# Designing a minibinder against HpaR

HpaR is a gammaproteobacterial regulator of the operon for homoprotocatechuate degradation. The site considered here spanned two neighboring surfaces: a helical groove lined by hydrophobic side chains and bordered by charged ones, and a patch of strands and loops. The binder was a three-helix protein of 63 residues. All the structures and binding outcomes described here came from computation, and none was measured in an experiment.

Target sequence: MEANQIEKLSEATERPQPPATRRALPMALLQARESVMSRFRPVLHEHGITEQQWRVMRVLSENDVLTAMAISEQANIFASSLSRILKTLEKHGLVVRLKSVDDARLTLIRLTEEGHDIIDQIAPESLSIYAKLEEELGGGERIELLISMLNELTELHHK

Starting binder: MDREETDRLFLEVYRAYERWRRSNGGKDPAERAAFERALARFKEYKSSSPEGRARKAQLRYLF

Folding the sequences together gives this model.
Amino acid sequence: MEANQIEKLSEATERPQPPATRRALPMALLQARESVMSRFRPVLHEHGITEQQWRVMRVLSENDVLTAMAISEQANIFASSLSRILKTLEKHGLVVRLKSVDDARLTLIRLTEEGHDIIDQIAPESLSIYAKLEEELGGGERIELLISMLNELTELHHK
Amino acid sequence: MDREETDRLFLEVYRAYERWRRSNGGKDPAERAAFERALARFKEYKSSSPEGRARKAQLRYLF
């Protein structure tokens, strides 16, 4: 079947439908997230950091000290996986963890200076990627508007 | 930031945390307050240097 015939058939069967944004919003958010993250993954690869390791380092950079339980919660990583990730990060000198003798869930974790240094190296690369994204989307005001609308969306359901 | 001082202050946080968690099932207000003070000192030390201030400012550019 030729492409023209497929296109004509599609047009002939079209019906009135709700606006695409109403039906596509969850998928659009998923696809947009993936498109944005695909720009940052090479930066993580360059520094030898997995996405899960990065999520752990990110929550620690924002909070200074966290229990393992708080990291599992905030980074959305199952406790069993987190234990392995923290062991690897500690082995590489990126975190310090002080284990509770009584309860591993109460282990305290922080970034080392070396862990902070990796974030410091990534920050300008991250800013460069955002600058390119801003240009592609038509300006910094559009990125800020997009973020504002996403934050509003996140808060709407609780009412 | 001085690595030795950072490690010392973090160890103080850990020791205060362990004392608090062991005290009467984590219910001793004085031990809770001691932990909060140790944590506050650590956070203040981390944020007070030019380096710490720059790192706090750059958080908005991370992903």
């Amino acid at each position: 079947m030729e492409a023209n015939q497929i296109e004509k058939l599609s047009e002939a069967t079209e019906r009135p439908q709700p606006p695409a944004t109403r039906r596509a919003l969850p998928m659009a958010l998923l696809q947009a997230r993936e498109s944005v993250m695909s720009r940052f993954r090479p930066v993580l690869h360059e520094h030898g950091i997995t996405e899960q390791q990065w999520r752990v380092m990110r929550v620690l950079s924002e909070n200074d000290v966290l229990t393992a339980m708080a990291i599992s919660e905030q980074a959305n990583i199952f406790a069993s996986s987190l234990s392995r990730i923290l062991k690897t990060l500690e082995k590489h000198g990126l975190v310090v963890r002080l284990k509770s003798v009584d309860d591993a869930r109460l282990t305290l974790i922080r970034l080392t200076e070396e862990g902070h240094d990796i974030i410091d190296q990534i920050a300008p690369e991250s800013l460069s990627i955002y600058a390119k994204l801003e240009e592609e989307l038509g300006g910094g005001e559009r990125i800020e508007l997009l973020i504002s609308m996403l934050n509003e969306l996140t808060e709407l359901h609780h009412k | 930031m001085d690595r030795e001082e950072t490690d010392r202050l973090f160890l103080e946080v850990y020791r205060a945390y362990e004392r608090w968690r062991r005290s009467n099932g984590g219910k001793d207000p004085a031990e809770r307050a001691a932990f909060e003070r140790a944590l506050a000192r650590f956070k203040e030390y981390k944020s007070s240097s030019p380096e710490g201030r720059a790192r706090k400012a750059q958080l908005r550019y991370l992903f």

In the starting model, the binder's helix 1 lay across the strands, helix 2 rested by the target's Asp64 and Val65, and helix 3 led a short C-terminal tail into the groove. Each variant was made from the running best and compared with it. Changes always refer to the binder.

## The tail and helix 1

The first variant was R55T/L62W. Arg55, on helix 3, had formed salt bridges with the target's Glu113, Asp117 and Asp120, while Leu62, in the tail, had packed against its Trp54, Arg58, Ile119 and Ala123. Predicted affinity fell, and no reliable pose emerged. Threonine cannot pair with an acidic cluster as arginine does, and tryptophan may have been too bulky, but either change could have been responsible.

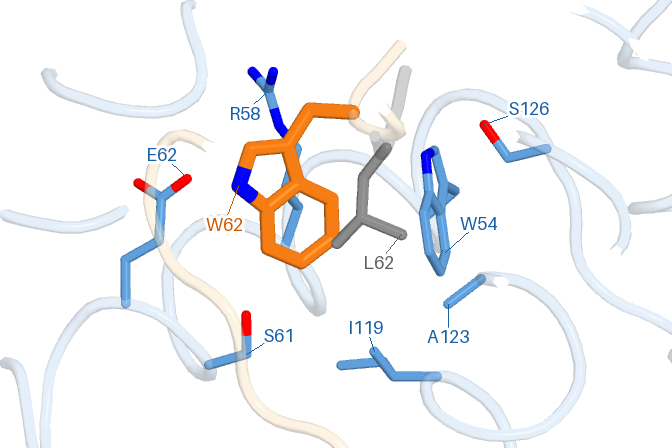
L62W near the target's Trp54, Arg58, Ile119 and Ala123, with the old side chain in gray, the new one in orange and target residues in blue. Here and below, any dashes link polar atoms that lie close in one sampled model; some don't hold up in repeat predictions, and the text doesn't count them.

D7N/L62A removed the salt bridge between Asp7 of helix 1 and the target's Arg110, and trimmed the same groove-bound leucine. The variant ranked about level with the start and was not kept. It adopted a different pose, with Asn7 grazing the target's Asp120 and Ala62 against its His92, so the tie said little about either residue's value in the original arrangement.

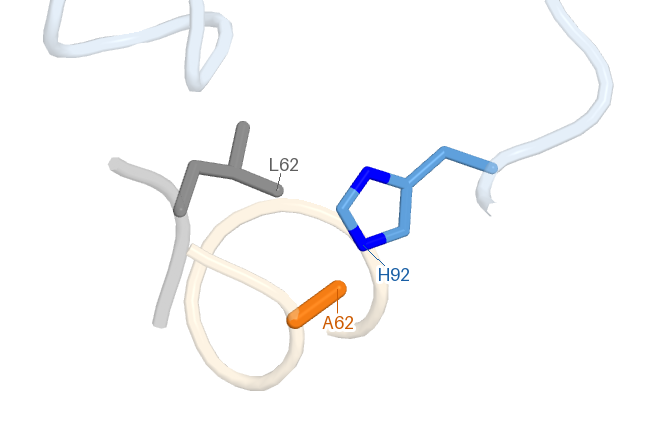
L62A beside the target's His92, with the old binder laid onto the new pose.

L11Y enlarged a helix 1 residue that had only brushed the target's Leu98. The change was computed to be unfavorable, and the binder's placement became uncertain. So slight an original contact offered no clear explanation.

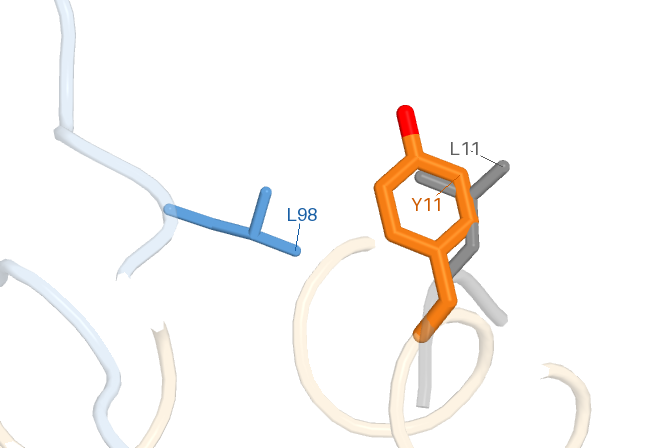
L11Y near the target's Leu98, with the variant laid onto the earlier design's pose.

F63K put a charge at the binder's last position. Phe63 had nestled among the target's Met37, Phe40, Leu44, Trp54, Ile122 and Ser126, its backbone hydrogen-bonded to Trp54 and Arg58. The ranking hardly moved, although the model no longer settled on a pose, and the change was left behind. Lysine is a poor chemical match for that pocket, so the tie may have meant that the starting interface was itself marginal.

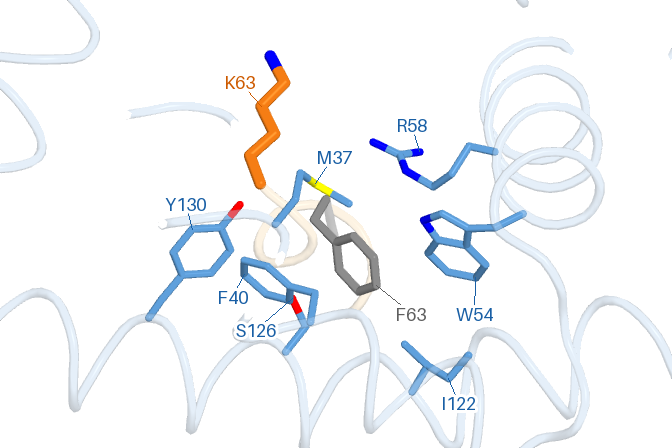
F63K with the target's Met37, Phe40 and Trp54, the variant laid onto the earlier design's pose.

F10M/F63W altered both that pocket residue and Phe10, which had packed from helix 1 onto the target's Val65, Val96, Leu98, Leu108, Ile109 and Arg110. Predicted affinity was essentially unchanged, and the start remained the running best. The binder had moved, however, leaving Met10 on the target's Asp120 and Trp63 on its Thr50. Neither replacement occupied the surface its phenylalanine had covered.

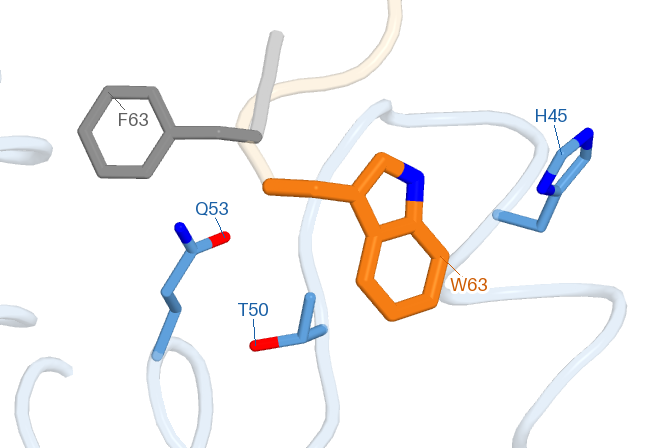
F63W near the target's His45, Thr50 and Gln53, with the old binder laid onto the new pose.

## Helix 3 and the edge of helix 1

Y61F removed a hydroxyl from helix 3, where Tyr61 had leaned on the target's Leu127 and made a backbone hydrogen bond to Ser126. This variant ranked lower and had no dependable pose. Phenylalanine could in principle have made both contacts, so they did not account for the loss.

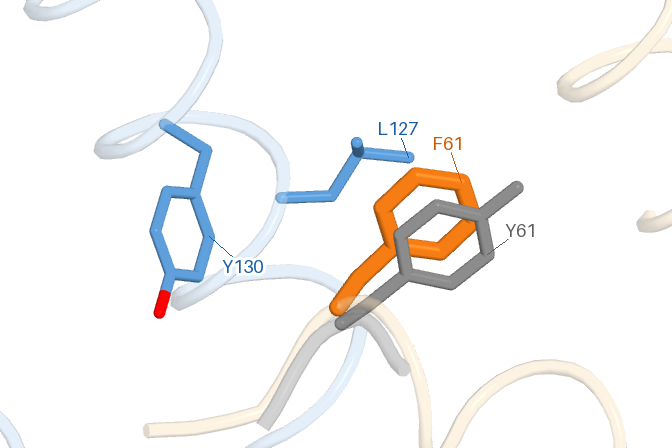
Y61F beside the target's Leu127 and Tyr130.

In L59P, proline replaced a helix 3 leucine that had rested on the target's Ser61 and Glu62. The substitution was computed to be unfavorable, with no convincing docking. Proline lacks the amide hydrogen a helix needs, and it probably distorted the stretch leading into the tail.

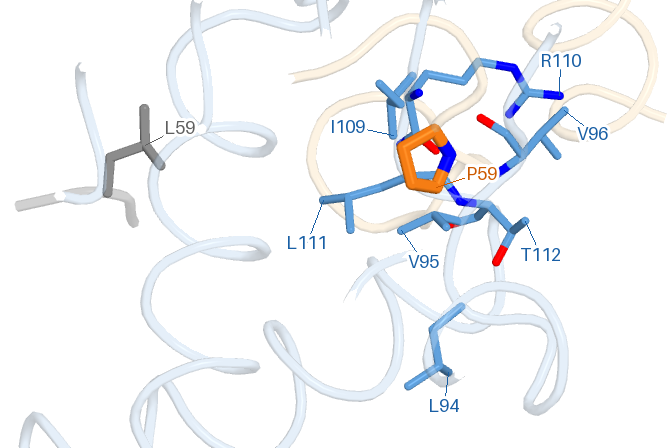
L59P with the target's Val96, Ile109 and Arg110, the variant laid onto the earlier design's pose.

E51D shortened Glu51, on helix 3, whose negative charge had sat close to that of the target's Glu113. Predicted affinity dropped, and the pose became unreliable. Aspartate kept the like charge and is less suited to helices, which may have mattered, though the contacts did not settle the question.

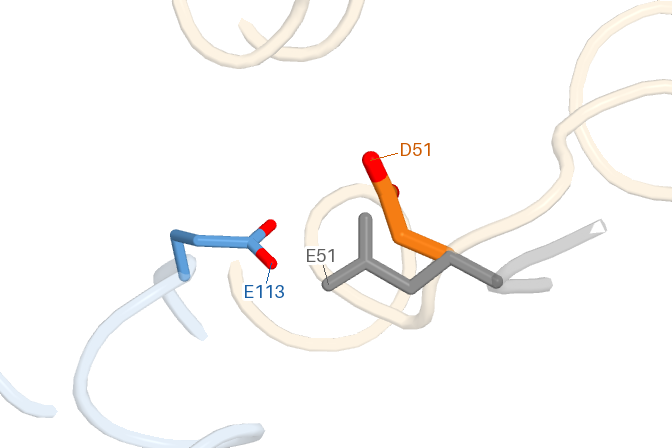
E51D near the target's Glu113, with the variant laid onto the earlier design's pose.

L11D returned to the leucine at the fringe of the target's Leu98, this time with a small acid. It ranked below the start and could not be placed with confidence. Since replacements as different as tyrosine and aspartate had both cost something, Leu11 may have supported the binder's own helix or fold.

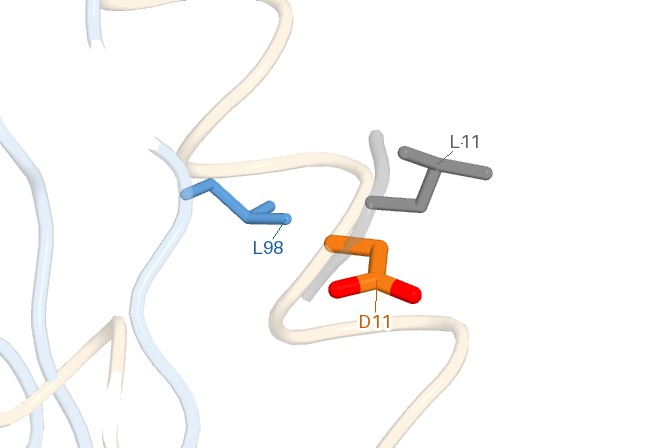
L11D near the target's Leu98, with the variant laid onto the earlier design's pose.

## Charges around the rim

R22K/K46R exchanged basic residues on two helices. Arg22, on helix 1, had scarcely reached the target's Asp102, and Lys46, on helix 2, had hydrogen-bonded to its His116. Predicted affinity rose, and this variant became the running best. Arg46 kept the bond to His116 and added a salt bridge to the target's Glu113. Lys22 made no consistent contact, but the binder's neighboring Arg21 now engaged the target's Ser100 and Asp102. Arginine's long reach and broad guanidinium group plausibly suited position 46, although neither change was tested alone.

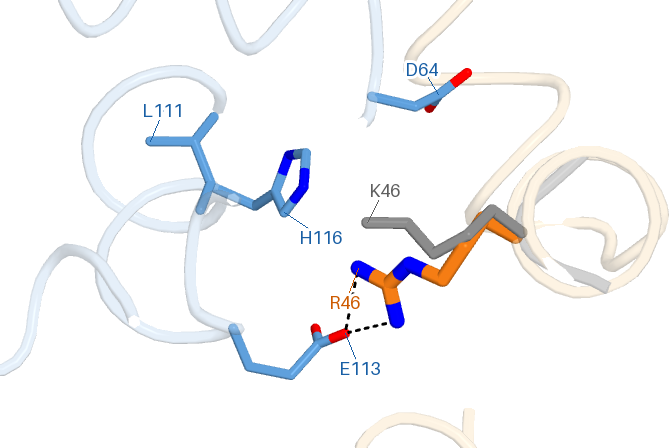
K46R among the target's Asp64, Glu113 and His116.

L59E placed an acid on helix 3, where the leucine had lain against the target's Ser61 and Glu62. The change was computed to be strongly favorable and was carried forward. Glu59 formed a salt bridge with the target's Arg58, which apparently outweighed the like charge of nearby Glu62. Unlike proline, glutamate also sits comfortably in a helix, and it may have helped secure the tail beside Arg58. Farther away, the binder's Tyr14 gained packing on the target's Lys99 and hydrogen bonds to the backbone of Ser100 and Leu106, while Arg21 lost its recent polar contacts. The gain may therefore have included a better seating of helix 1.

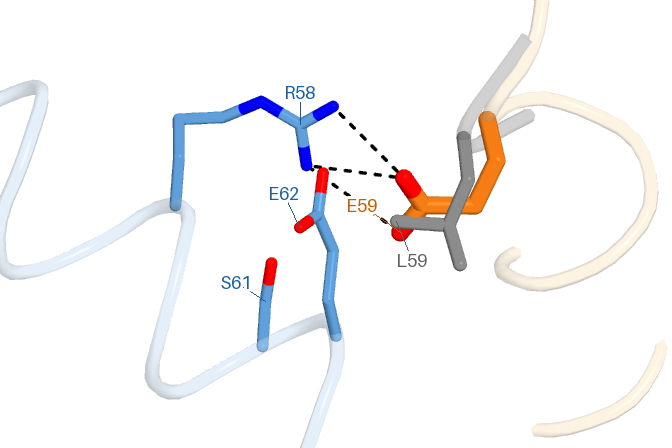
L59E beside the target's Arg58, Ser61 and Glu62.

## The phenylalanines of the tail and helix 2

F63P was tried on this new running best, in which Phe63 packed against the target's Met37, Phe40, Leu44, Trp54 and Ser126. Predicted affinity fell sharply, and no trustworthy pose remained. Proline would fill little of the pocket and would constrain a backbone that had bonded to the target's Trp54 and Arg58. The earlier ties at this position had been against the starting design, which presumably had less to lose.

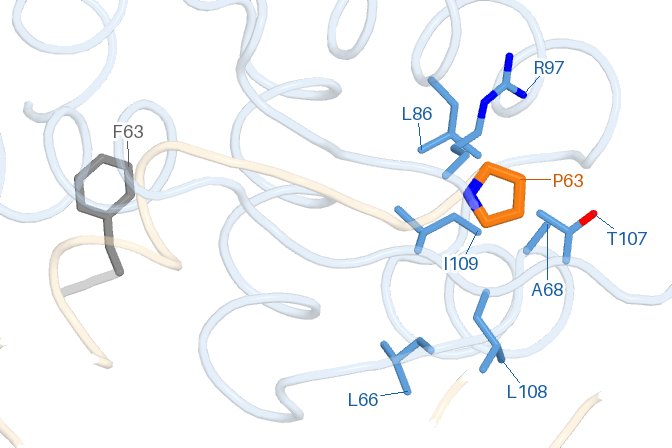
F63P with the target's Leu66, Leu108 and Ile109, the variant laid onto the earlier design's pose.

F63L offered the same pocket a smaller, aliphatic side chain. It ranked far lower. Leu63 still touched the target's Met37, Phe40 and Trp54 and kept the backbone hydrogen bonds, even adding one to Ser126, but it no longer reached Leu44. The binder's Glu59 also lost its salt bridge, Gln58 its packing on the target's Ala123, and Leu62 its backbone bond to the target's Tyr130. Hydrophobicity alone seemed insufficient here, with the ring's size and shape helping to position the whole segment.

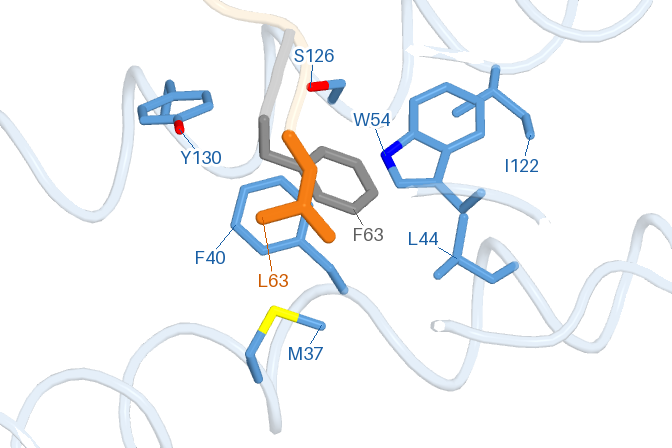
F63L among the target's Met37, Phe40, Leu44 and Trp54.

F42L made the same substitution on helix 2, where Phe42 had covered the target's Asp64, Val65 and Arg110. This was computed to be highly unfavorable and left the binding mode unresolved. A flat ring can lie across both a valine and an arginine, and leucine probably could not span that surface.

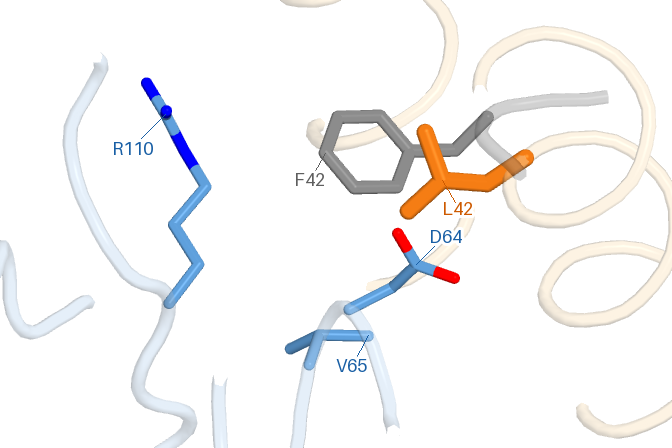
F42L beside the target's Asp64, Val65 and Arg110.

## Position 22 and the chain ends

K22R restored the original residue on helix 1. In the running best, Lys22 had by now formed a salt bridge with the target's Asp102 and packed on its Leu106. Predicted affinity held about steady, and lysine was retained. Arg22 kept both contacts and added a hydrogen bond to the target's Ser100, while the binder's Glu18 lost its own bond to that serine. Either base seemed to serve, which hinted that K46R had supplied the earlier paired gain.

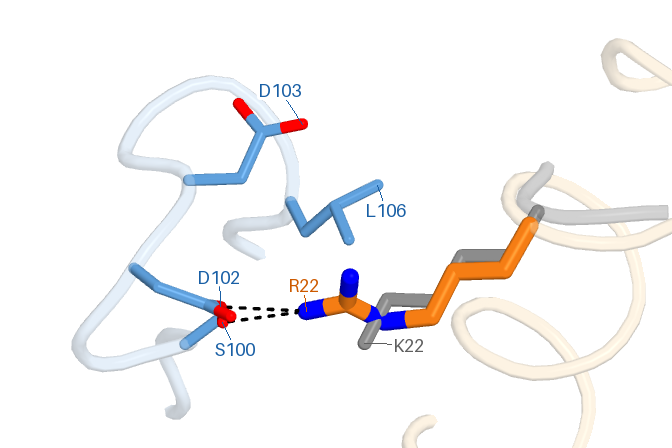
K22R near the target's Ser100, Asp102 and Leu106.

L62Y put an aromatic ring into the tail, where leucine had fitted between the target's Trp54, Arg58, Ile119 and Ala123. The variant ranked much lower. Tyr62 kept the backbone bond to the target's Tyr130 but packed only on Arg58. The binder's Gln58 lost its hold on the target's Asp120 and Ala123, and the Glu59 salt bridge disappeared. The ring was probably too large for this part of the groove, as tryptophan may have been earlier.

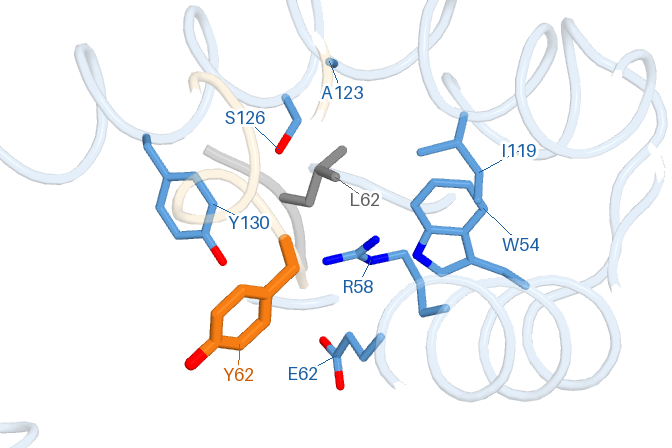
L62Y among the target's Trp54, Arg58, Ile119 and Ala123.

M1L changed the binder's first residue, which had made only glancing contact with the target's Glu113. Predicted affinity rose, making this the running best. Leu1 packed against Glu113, presumably along the aliphatic part of its side chain, although so modest a contact may not have been the whole explanation.

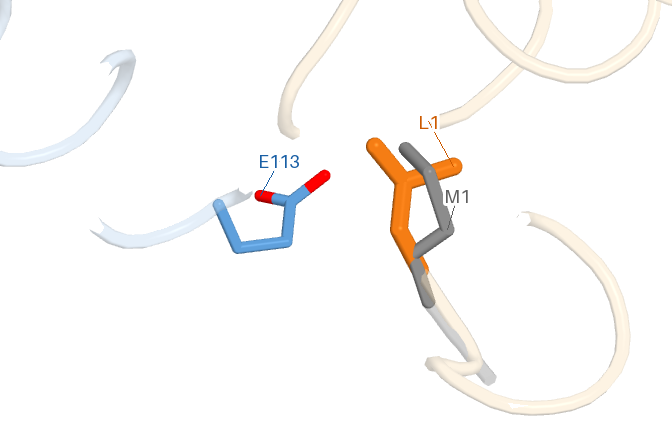
M1L next to the target's Glu113.

K22R/F63P combined two earlier changes, replacing the lysine paired with the target's Asp102 and the phenylalanine in its Met37 and Phe40 pocket. Predicted affinity fell steeply, and the model found no stable placement. Since K22R alone had been neutral and F63P alone very costly, the proline was the likely cause.

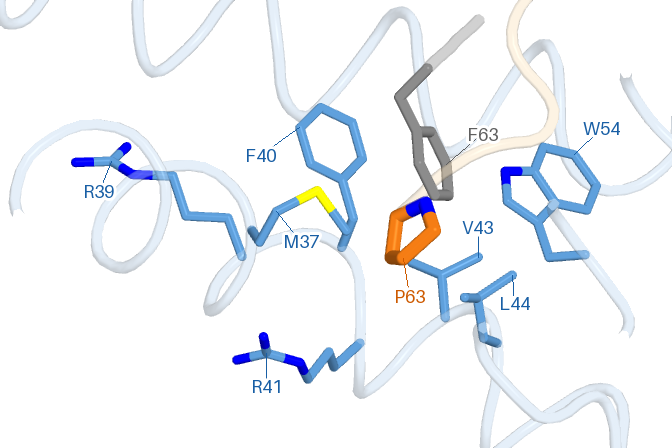
F63P with the target's Met37, Phe40, Leu44 and Trp54, the variant laid onto the earlier design's pose.

## What HpaR wants from a binder

The best design carried M1L/R22K/K46R/L59E. It ranked far higher than the start, and its interface was predicted with confidence.

Final binder: LDREETDRLFLEVYRAYERWRKSNGGKDPAERAAFERALARFKEYRSSSPEGRARKAQERYLF

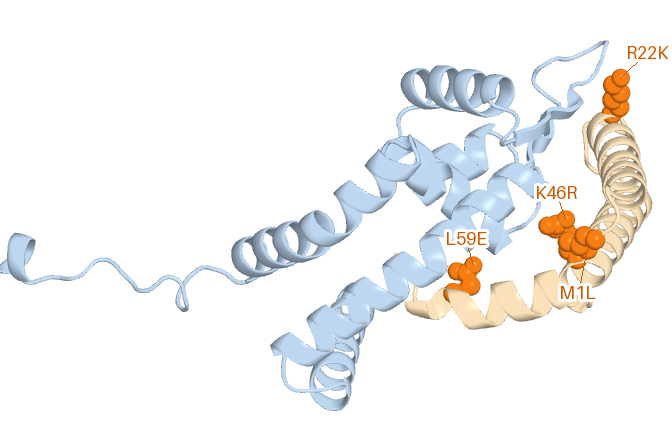
The final complex, with the target in pale blue, the binder in pale orange and the side chains that differ from the start as orange spheres.

The predictions favored closely fitted hydrophobic anchors: phenylalanine at binder position 63 for the target's Met37, Phe40, Leu44 and Trp54 pocket, leucine at 62 beside its Ile119 and Ala123, and phenylalanine at 42 over its Val65 and Arg110. The binder's Phe10, Tyr14 and Tyr17 covered the strand patch around the target's Leu98, Leu106 and Leu108, though none was changed on its own.

Around those anchors, the models favored complementary charge. The clearest case was glutamate at binder position 59, facing the target's Arg58. Arginines at 46 and 55 met the target's acidic stretch from Glu113 to Asp120, and either lysine or arginine at 22 paired with its Asp102. Leucine was preferred to methionine at position 1.

The predictions argued against a bulky ring at 62, smaller side chains at 42 or 63, and proline at 59 or 63. They also favored keeping the binder's Leu11, Glu51 and Tyr61, whose replacements ranked lower for reasons the contacts did not reveal.